# Mutations in a nanobody designed against Robinsoniella acylphosphatase

The target was acylphosphatase from Robinsoniella.

Target sequence: MKVRKRLIILGTGSEKRLKPRLFFMAGKMGLSGWIINMSTGVLEAEFQGDERRIQKYIDRITAEYNLNMDNIRCELVEMDEADDGSLRIG

Starting nanobody, numbered sequentially along the chain: QVKLEESGGGSVQTGGSLRLTCAASGRTSSINTMGWFRQAPGKEREFVSGIRRLFGNAGYADSVKGRFTISRDNAKNTVDLQMNSLKPEDTAIYYCAASERFHLYKPAERYDYWGQGTQVTVSS

The two are predicted to dock like this:
């Protein structure tokens, strides 16, 4: 089932290449959407795709990038009206 | 803080074209999405089209796909809606809307700023 989820990723200020790494992994897993800076040490992302792939993505970044469930807030959101299947980094 | 001003509305016959322009002024650096809604008498405002400032991605309601094209000029802080092949069903007040959110939403209540609206009338 195709859904869209917003992630707020906290405590990212000490991890220098985290945003590009999160972007690359989402692309490899066939997700569309975007990742942007929200504030110092905080990333905001939205990913659209198969719900199971989004969950696998969350599990994988948690395990591989020294993140934990207290650092990632995830919520279901409306589909984005401009989603064209691309994945963007800002 | 942010002011939106529409122009370009008017009357045309079925099959005609119009171009709407929305100009944003004020604290425009906080605006991440801009778009157009319309409201016919007795109906709720409905999403027509929108565009993201940063990446330029655009979205369209199904009823206007292929006929309407949205474009932006970030240097001028304007968004244009080119409306071709107009039908009587497109008759409505068209509103420019803007949001500080990066997500391009369909529901009108997600938008922070609104213009005063411009009338578009399409006659048979």
């Amino acid at each position: 089932m195709k859904v869209r989820k917003r992630l707020i990723i906290l405590g990212t200020g000490s991890e220098k290449r985290l945003k590009p790494r999160l972007f690359f992994m989402a692309g490899k897993m066939g997700l569309s959407g975007w990742i942007i800076n929200m504030s110092t040490g905080v990333l905001e992302a939205e990913f659209q795709g198969d719900e199971r792939r989004i969950q696998k993505y969350i599990d994988r970044i948690t395990a591989e990038y020294n993140l934990n469930m207290d650092n990632i807030r995830c919520e279901l959101v409306e589909m984005d009206e401009a989603d064209d299947g691309s994945l963007r980094i800002g | 803080q942010v002011k939106l001003e529409e122009s370009g509305g008017g009357s045309v016959q079925t099959g005609g074209s119009l171009r709407l322009t929305c100009a944003a002024s004020g604290r425009t650096s906080s605006i991440n999405t801009m778009g157009w809604f319309r409201q016919a008498p007795g109906k709720e405002r409905e999403f027509v089209s929108g565009i993201r400032r940063l990446f330029g991605n655009a979205g369209y309601a199904d009823s206007v796909k292929g006929r309407f094209t949205i474009s932006r000029d970030n240097a001028k802080n304007t968004v244009d809606l080119q409306m071709n092949s107009l039908k009587p069903e497109d008759t409505a007040i068209y509103y420019c809307a803007a949001s500080e959110r990066f997500h391009l939403y369909k529901p009108a209540e997600r938008y922070d700023y609104w213009g005063q609206g411009t009338q578009v009338t399409v006659s048979s």

All structures and binding effects described here were computed, not measured.

## G59D+P107D

Predicted affinity with G59D+P107D was far lower than for the starting design, which remained the template (the best design so far). Binder Gly59 had grazed target Glu81 and Ala82, and binder Pro107 had grazed target Glu78. The candidate had no reliable pose, but both new carboxylates may have been repelled by this acidic loop.

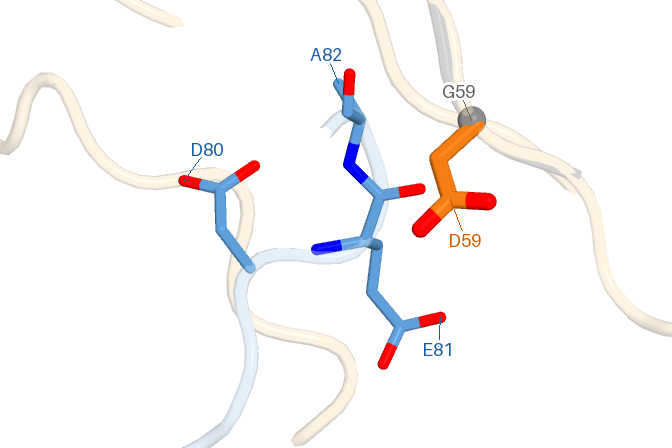
G59D laid onto the template pose near target Asp80, Glu81 and Ala82, with the old side chain gray, the new orange and target residues blue. In every panel, a dashed line is a polar contact in that particular model; a bond that most other predictions lack is treated as absent in the text.

## F55L+H103E+Y105W

F55L+H103E+Y105W ranked far lower, and its position on the target was uncertain. In CDR2, Phe55 had rested against target Trp34, Arg88, Ile89 and Gly90. In CDR3, Tyr105 had contacted target Glu78, while His103 had hydrogen-bonded to target Glu46 and the backbone of Glu78 and Met79. Glutamate seemed ill suited to these acidic neighbors, although no mutation was isolated.

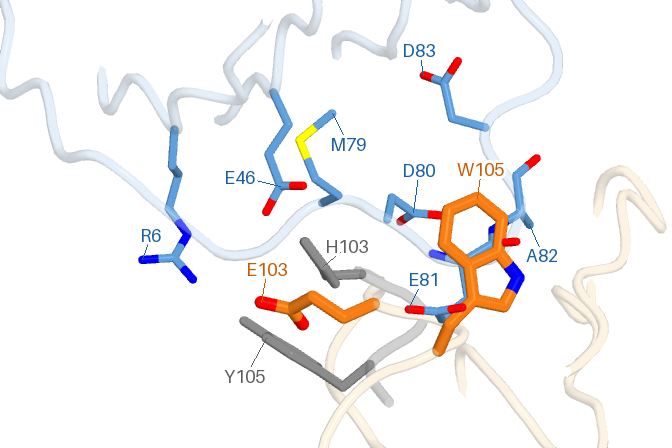
H103E+Y105W laid onto the template pose, with target Glu46, Met79, Asp80 and Glu81.

## F55V+F102L

The F55V+F102L candidate was predicted to bind far more weakly and could not be placed reliably. Both binder rings had contacted target Trp34, with Phe102 also reaching Ile36. Smaller aliphatic side chains may have covered too little of this hydrophobic patch.

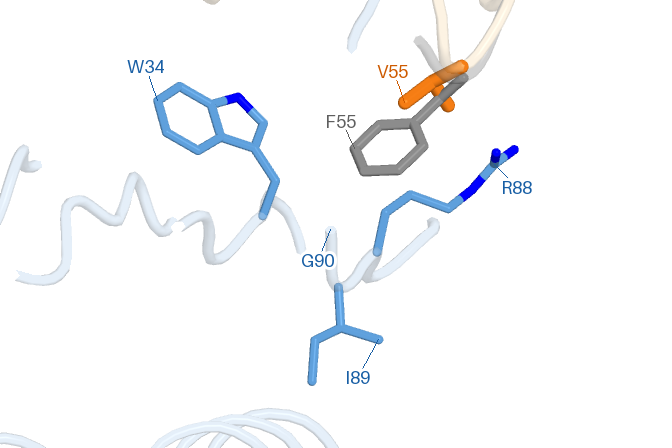
F55V laid onto the template pose beside target Trp34, Arg88, Ile89 and Gly90.

## F55M+R110V

F55M+R110V was predicted to be highly damaging, leaving no dependable pose. Flexible methionine replaced the ring beside target Trp34, and valine could not reproduce the salt bridge from binder Arg110 to target Glu78. Either loss could have contributed.

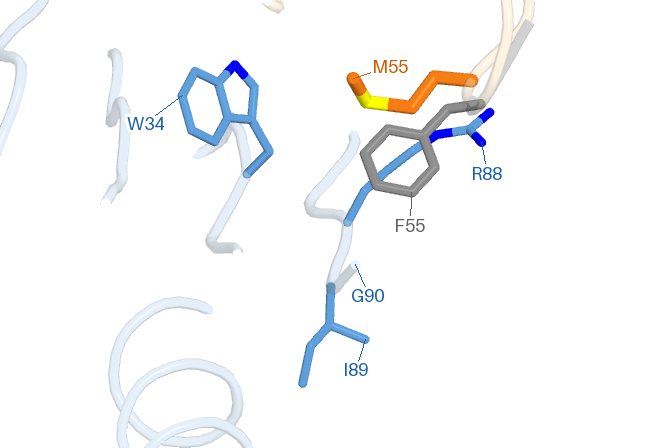
F55M with target Trp34, Arg88, Ile89 and Gly90.

## L54I+G59N

L54I+G59N scored far below the template, with its binding mode unresolved. Binder Leu54 had only brushed target Gly90, and Gly59 was similarly peripheral, so lost contacts explained little. As with aspartate earlier, a side chain at position 59 may have crowded the target loop.

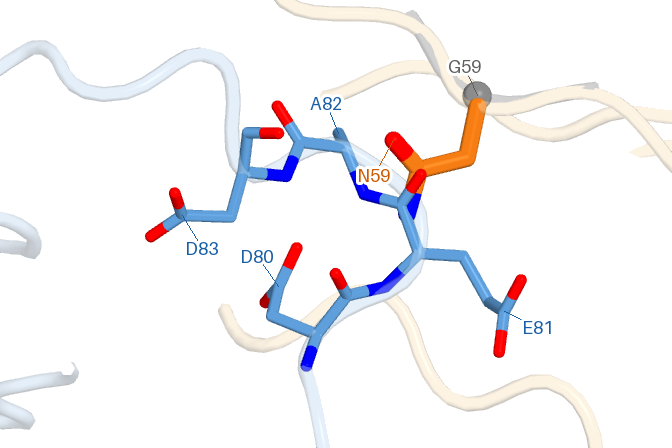
G59N laid onto the template pose near target Asp80, Glu81, Ala82 and Asp83.

## F102L+K106R

Predicted affinity was higher with F102L+K106R, and this candidate became the template. Binder Leu102 kept the packing against target Trp34 and Ile36. Arg106 lay against target Glu81, as lysine had, and added a salt bridge, a plausible source of the gain. The accommodation of leucine also suggested that F55V had been the main liability in F55V+F102L.

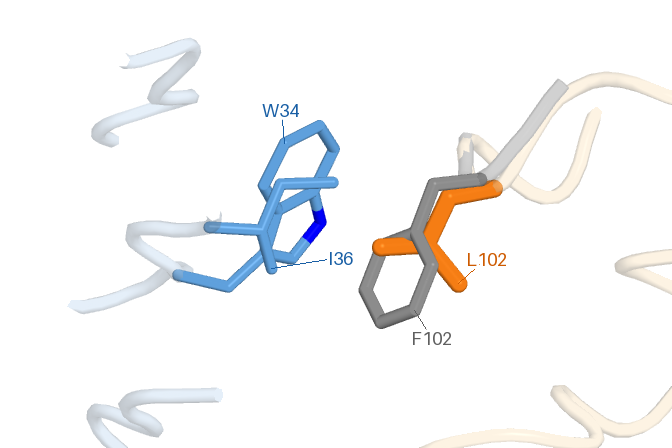
F102L beside target Trp34 and Ile36.

## R101N+H103M

R101N+H103M ranked far below the new template and yielded no trustworthy pose. Binder Arg101 had formed a salt bridge with target Glu44, despite lying near the like-charged Arg6. Asparagine removed that charge, while methionine could not supply the side-chain hydrogen bonding of His103 around target Glu46.

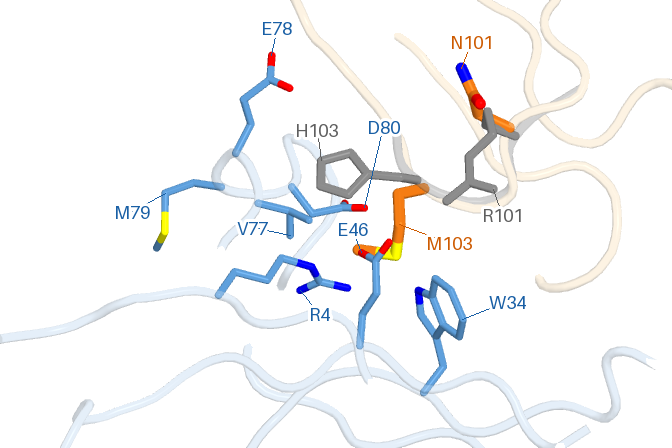
H103M+R101N laid onto the template pose, with target Glu46, Glu78, Met79 and Asp80.

## F55L+R101G+Y105R

Predicted binding was far weaker for F55L+R101G+Y105R, whose placement was uncertain. The mutations removed the binder's ring against target Trp34 and Ile36, the arginine paired with target Glu44, and the tyrosine against target Glu78. Their effects could not be separated.

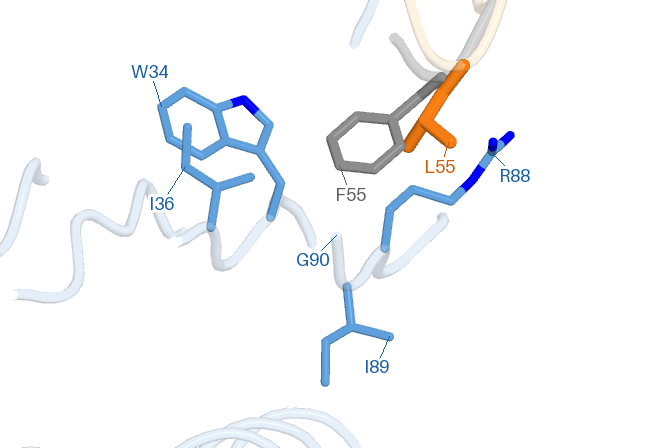
F55L laid onto the template pose beside target Trp34, Ile36 and Arg88.

## L104V+R110I

The L104V+R110I candidate scored far below the template and lacked a credible pose. Binder Leu104 had packed against target Glu81 and Ala82, with its backbone hydrogen-bonded to Asp80 and Glu81. Beta-branched valine may have disturbed that geometry, and isoleucine at 110 offered no charge to target Glu78.

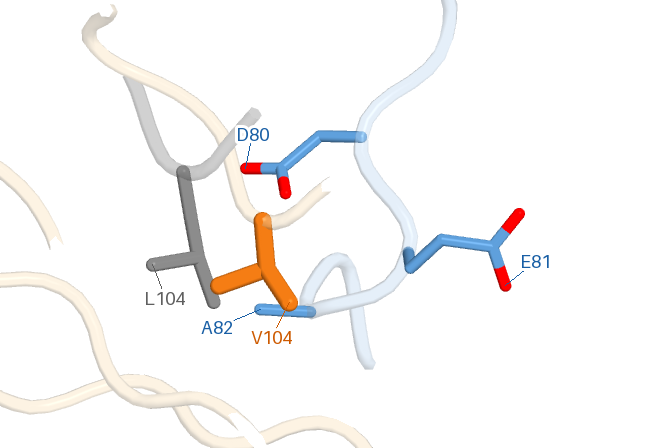
L104V with target Asp80, Glu81 and Ala82.

## F55L+H103Y+R110Y

F55L+H103Y+R110Y gave far lower predicted affinity and no settled binding mode. Tyrosine can donate a hydrogen bond, but may have been too long for the site of His103 beside target Glu46. The candidate also gave up the ring at binder position 55 and the charge facing target Glu78.

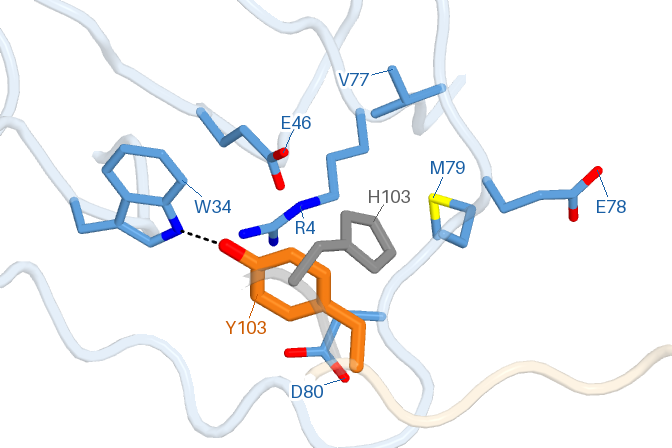
H103Y with target Glu46, Glu78, Met79 and Asp80.

## R101K+L104I+R106N

R101K+L104I+R106N was predicted to be severely damaging, and no reliable complex emerged. Lysine preserved the charge that had faced target Glu44, but asparagine could not maintain the salt bridge from Arg106 to target Glu81. Isoleucine, like valine, introduced branching beside the hydrogen-bonded backbone of binder residue 104.

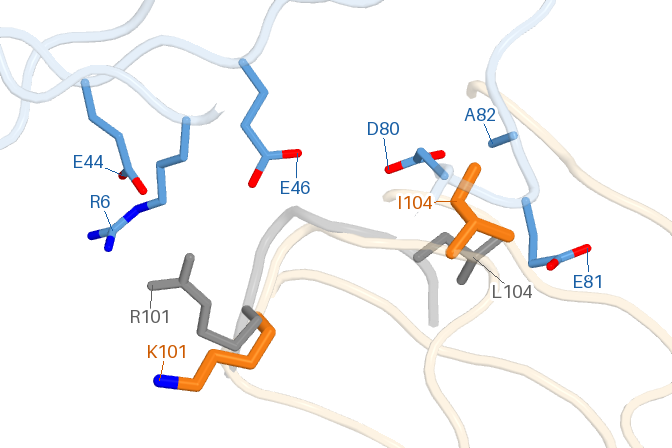
L104I+R101K laid onto the template pose, with target Arg6, Glu44, Asp80 and Glu81.

## G59P+L104Y

With G59P+L104Y, the design ranked far lower and its pose was indeterminate. Binder Gly59 and Leu104 had both adjoined target Glu81 and Ala82. Proline may have distorted the binder backbone, or tyrosine may have been too bulky for that space.

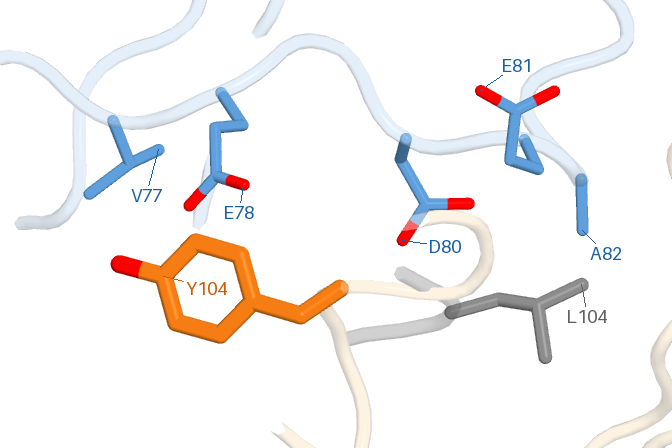
L104Y laid onto the template pose near target Asp80, Glu81 and Ala82.

## R53L+F55W+N57E

Predicted binding was stronger with R53L+F55W+N57E, and all three mutations were carried forward. Binder Asn57 had only skimmed the target, whereas Glu57 packed against Ala82 and Arg88 and formed a salt bridge with Arg88, despite the nearby Asp84. Trp55 still covered target Trp34, Ile36 and Arg88, but lost the Ile89 and Gly90 contacts and the backbone hydrogen bond to Arg88. Binder position 53 made no persistent contact before or after. The new ion pair and larger ring were both possible contributors.

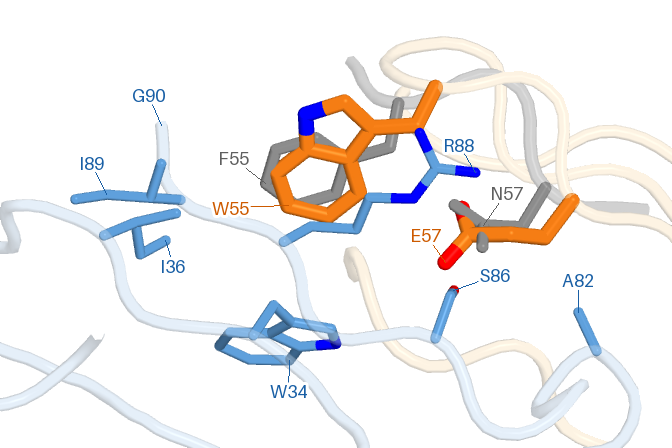
F55W+N57E with target Trp34, Ile36, Ala82 and Arg88.

## A58V+Y105R

A58V+Y105R scored far below this template and could not be positioned with confidence. Binder Ala58 had lightly touched target Glu81 and Ala82, where valine may have lacked room. Arginine at 105 complemented target Glu78 in charge, but may not have replaced the packing of the tyrosine ring.

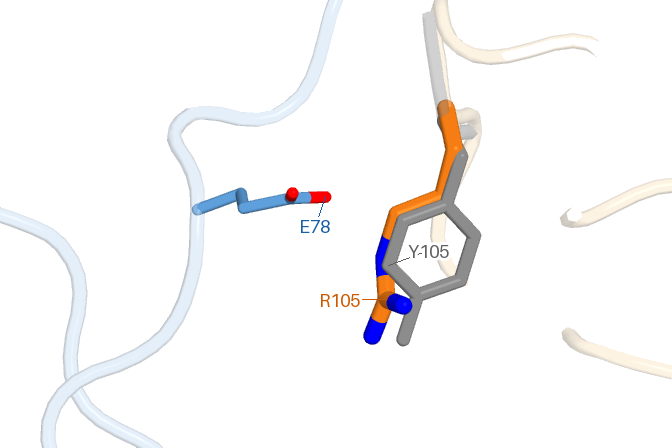
Y105R beside target Glu78.

## E100P+P107G

The E100P+P107G pair was predicted to be advantageous and entered the template. Neither CDR3 position made lasting contact with the target before or after, so contacts did not explain the gain. Adding proline at one position and replacing it with glycine at the other may have favored the bound loop shape.

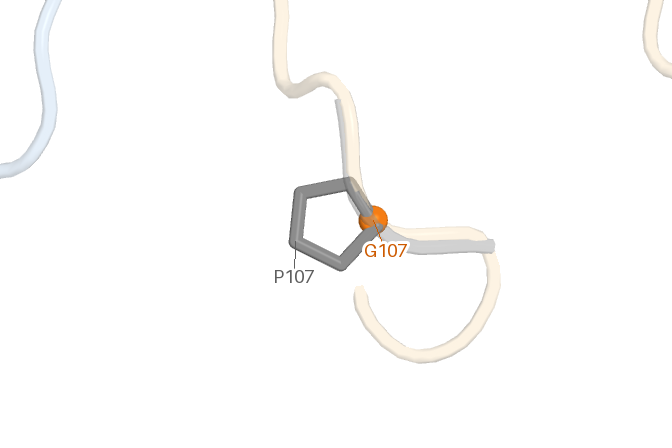
P107G, with no target residue close enough to be drawn.

## W55F+R106K

Predicted affinity was far lower with the double reversion W55F+R106K, which was not retained. Binder Phe55 recovered its contacts with target Ile89 and Gly90 and its backbone hydrogen bond to Arg88, and binder Arg52 gained packing against target Trp34. Lys106 still touched target Glu81 but formed no salt bridge. The extra contacts apparently did not offset losing that ion pair, the larger ring, or both.

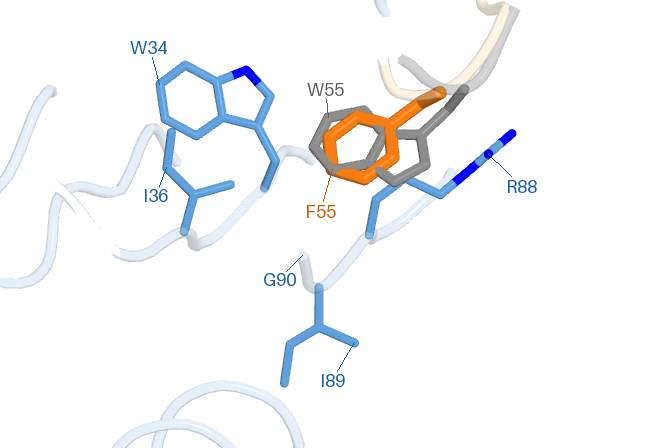
W55F with target Trp34, Ile36, Arg88, Ile89 and Gly90.

## Final design

The best design combined F102L+K106R, R53L+F55W+N57E and E100P+P107G. It ranked far higher than the starting nanobody and had a confidently predicted interface.

Final sequence: QVKLEESGGGSVQTGGSLRLTCAASGRTSSINTMGWFRQAPGKEREFVSGIRLLWGEAGYADSVKGRFTISRDNAKNTVDLQMNSLKPEDTAIYYCAASPRLHLYRGAERYDYWGQGTQVTVSS

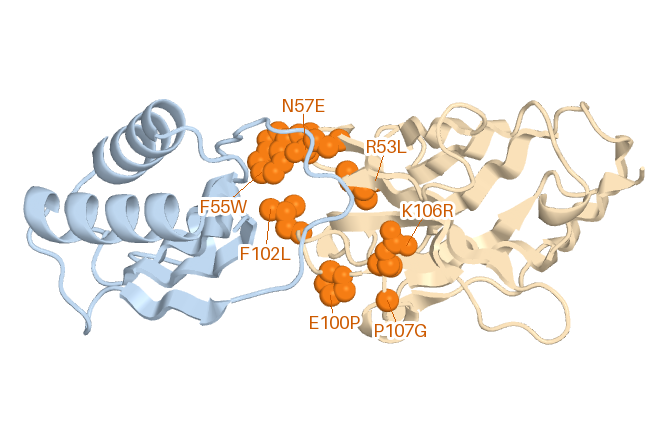
The final complex, with the target pale blue, the binder pale orange and side chains that differ from the start as orange spheres.

## What the predictions favored at this target

The predictions favored positive charge facing the target's acidic loop, with binder Arg52, Arg106 and Arg110 pairing with Asp80, Glu81 and Glu78, respectively. At target Arg88 they favored the opposite charge, supplied by binder Glu57. The patch formed by target Trp34 and Ile36 suited an aromatic residue at binder position 55, tryptophan in the best design, while leucine sufficed at 102.

In CDR3, they favored His103 for hydrogen bonding to target Glu46 and the loop backbone, Leu104 for packing and backbone bonds around Asp80 and Glu81, and Tyr105 against Glu78. Framework Phe47 also rested against target Glu81 but was never varied.

Changes to avoid were non-aromatic residues at binder position 55, larger side chains at 58 and 59, loss of charge at 110, and replacement of residues 101, 103, 104 or 105. Because every candidate carried several mutations, these preferences remained inferences from combinations.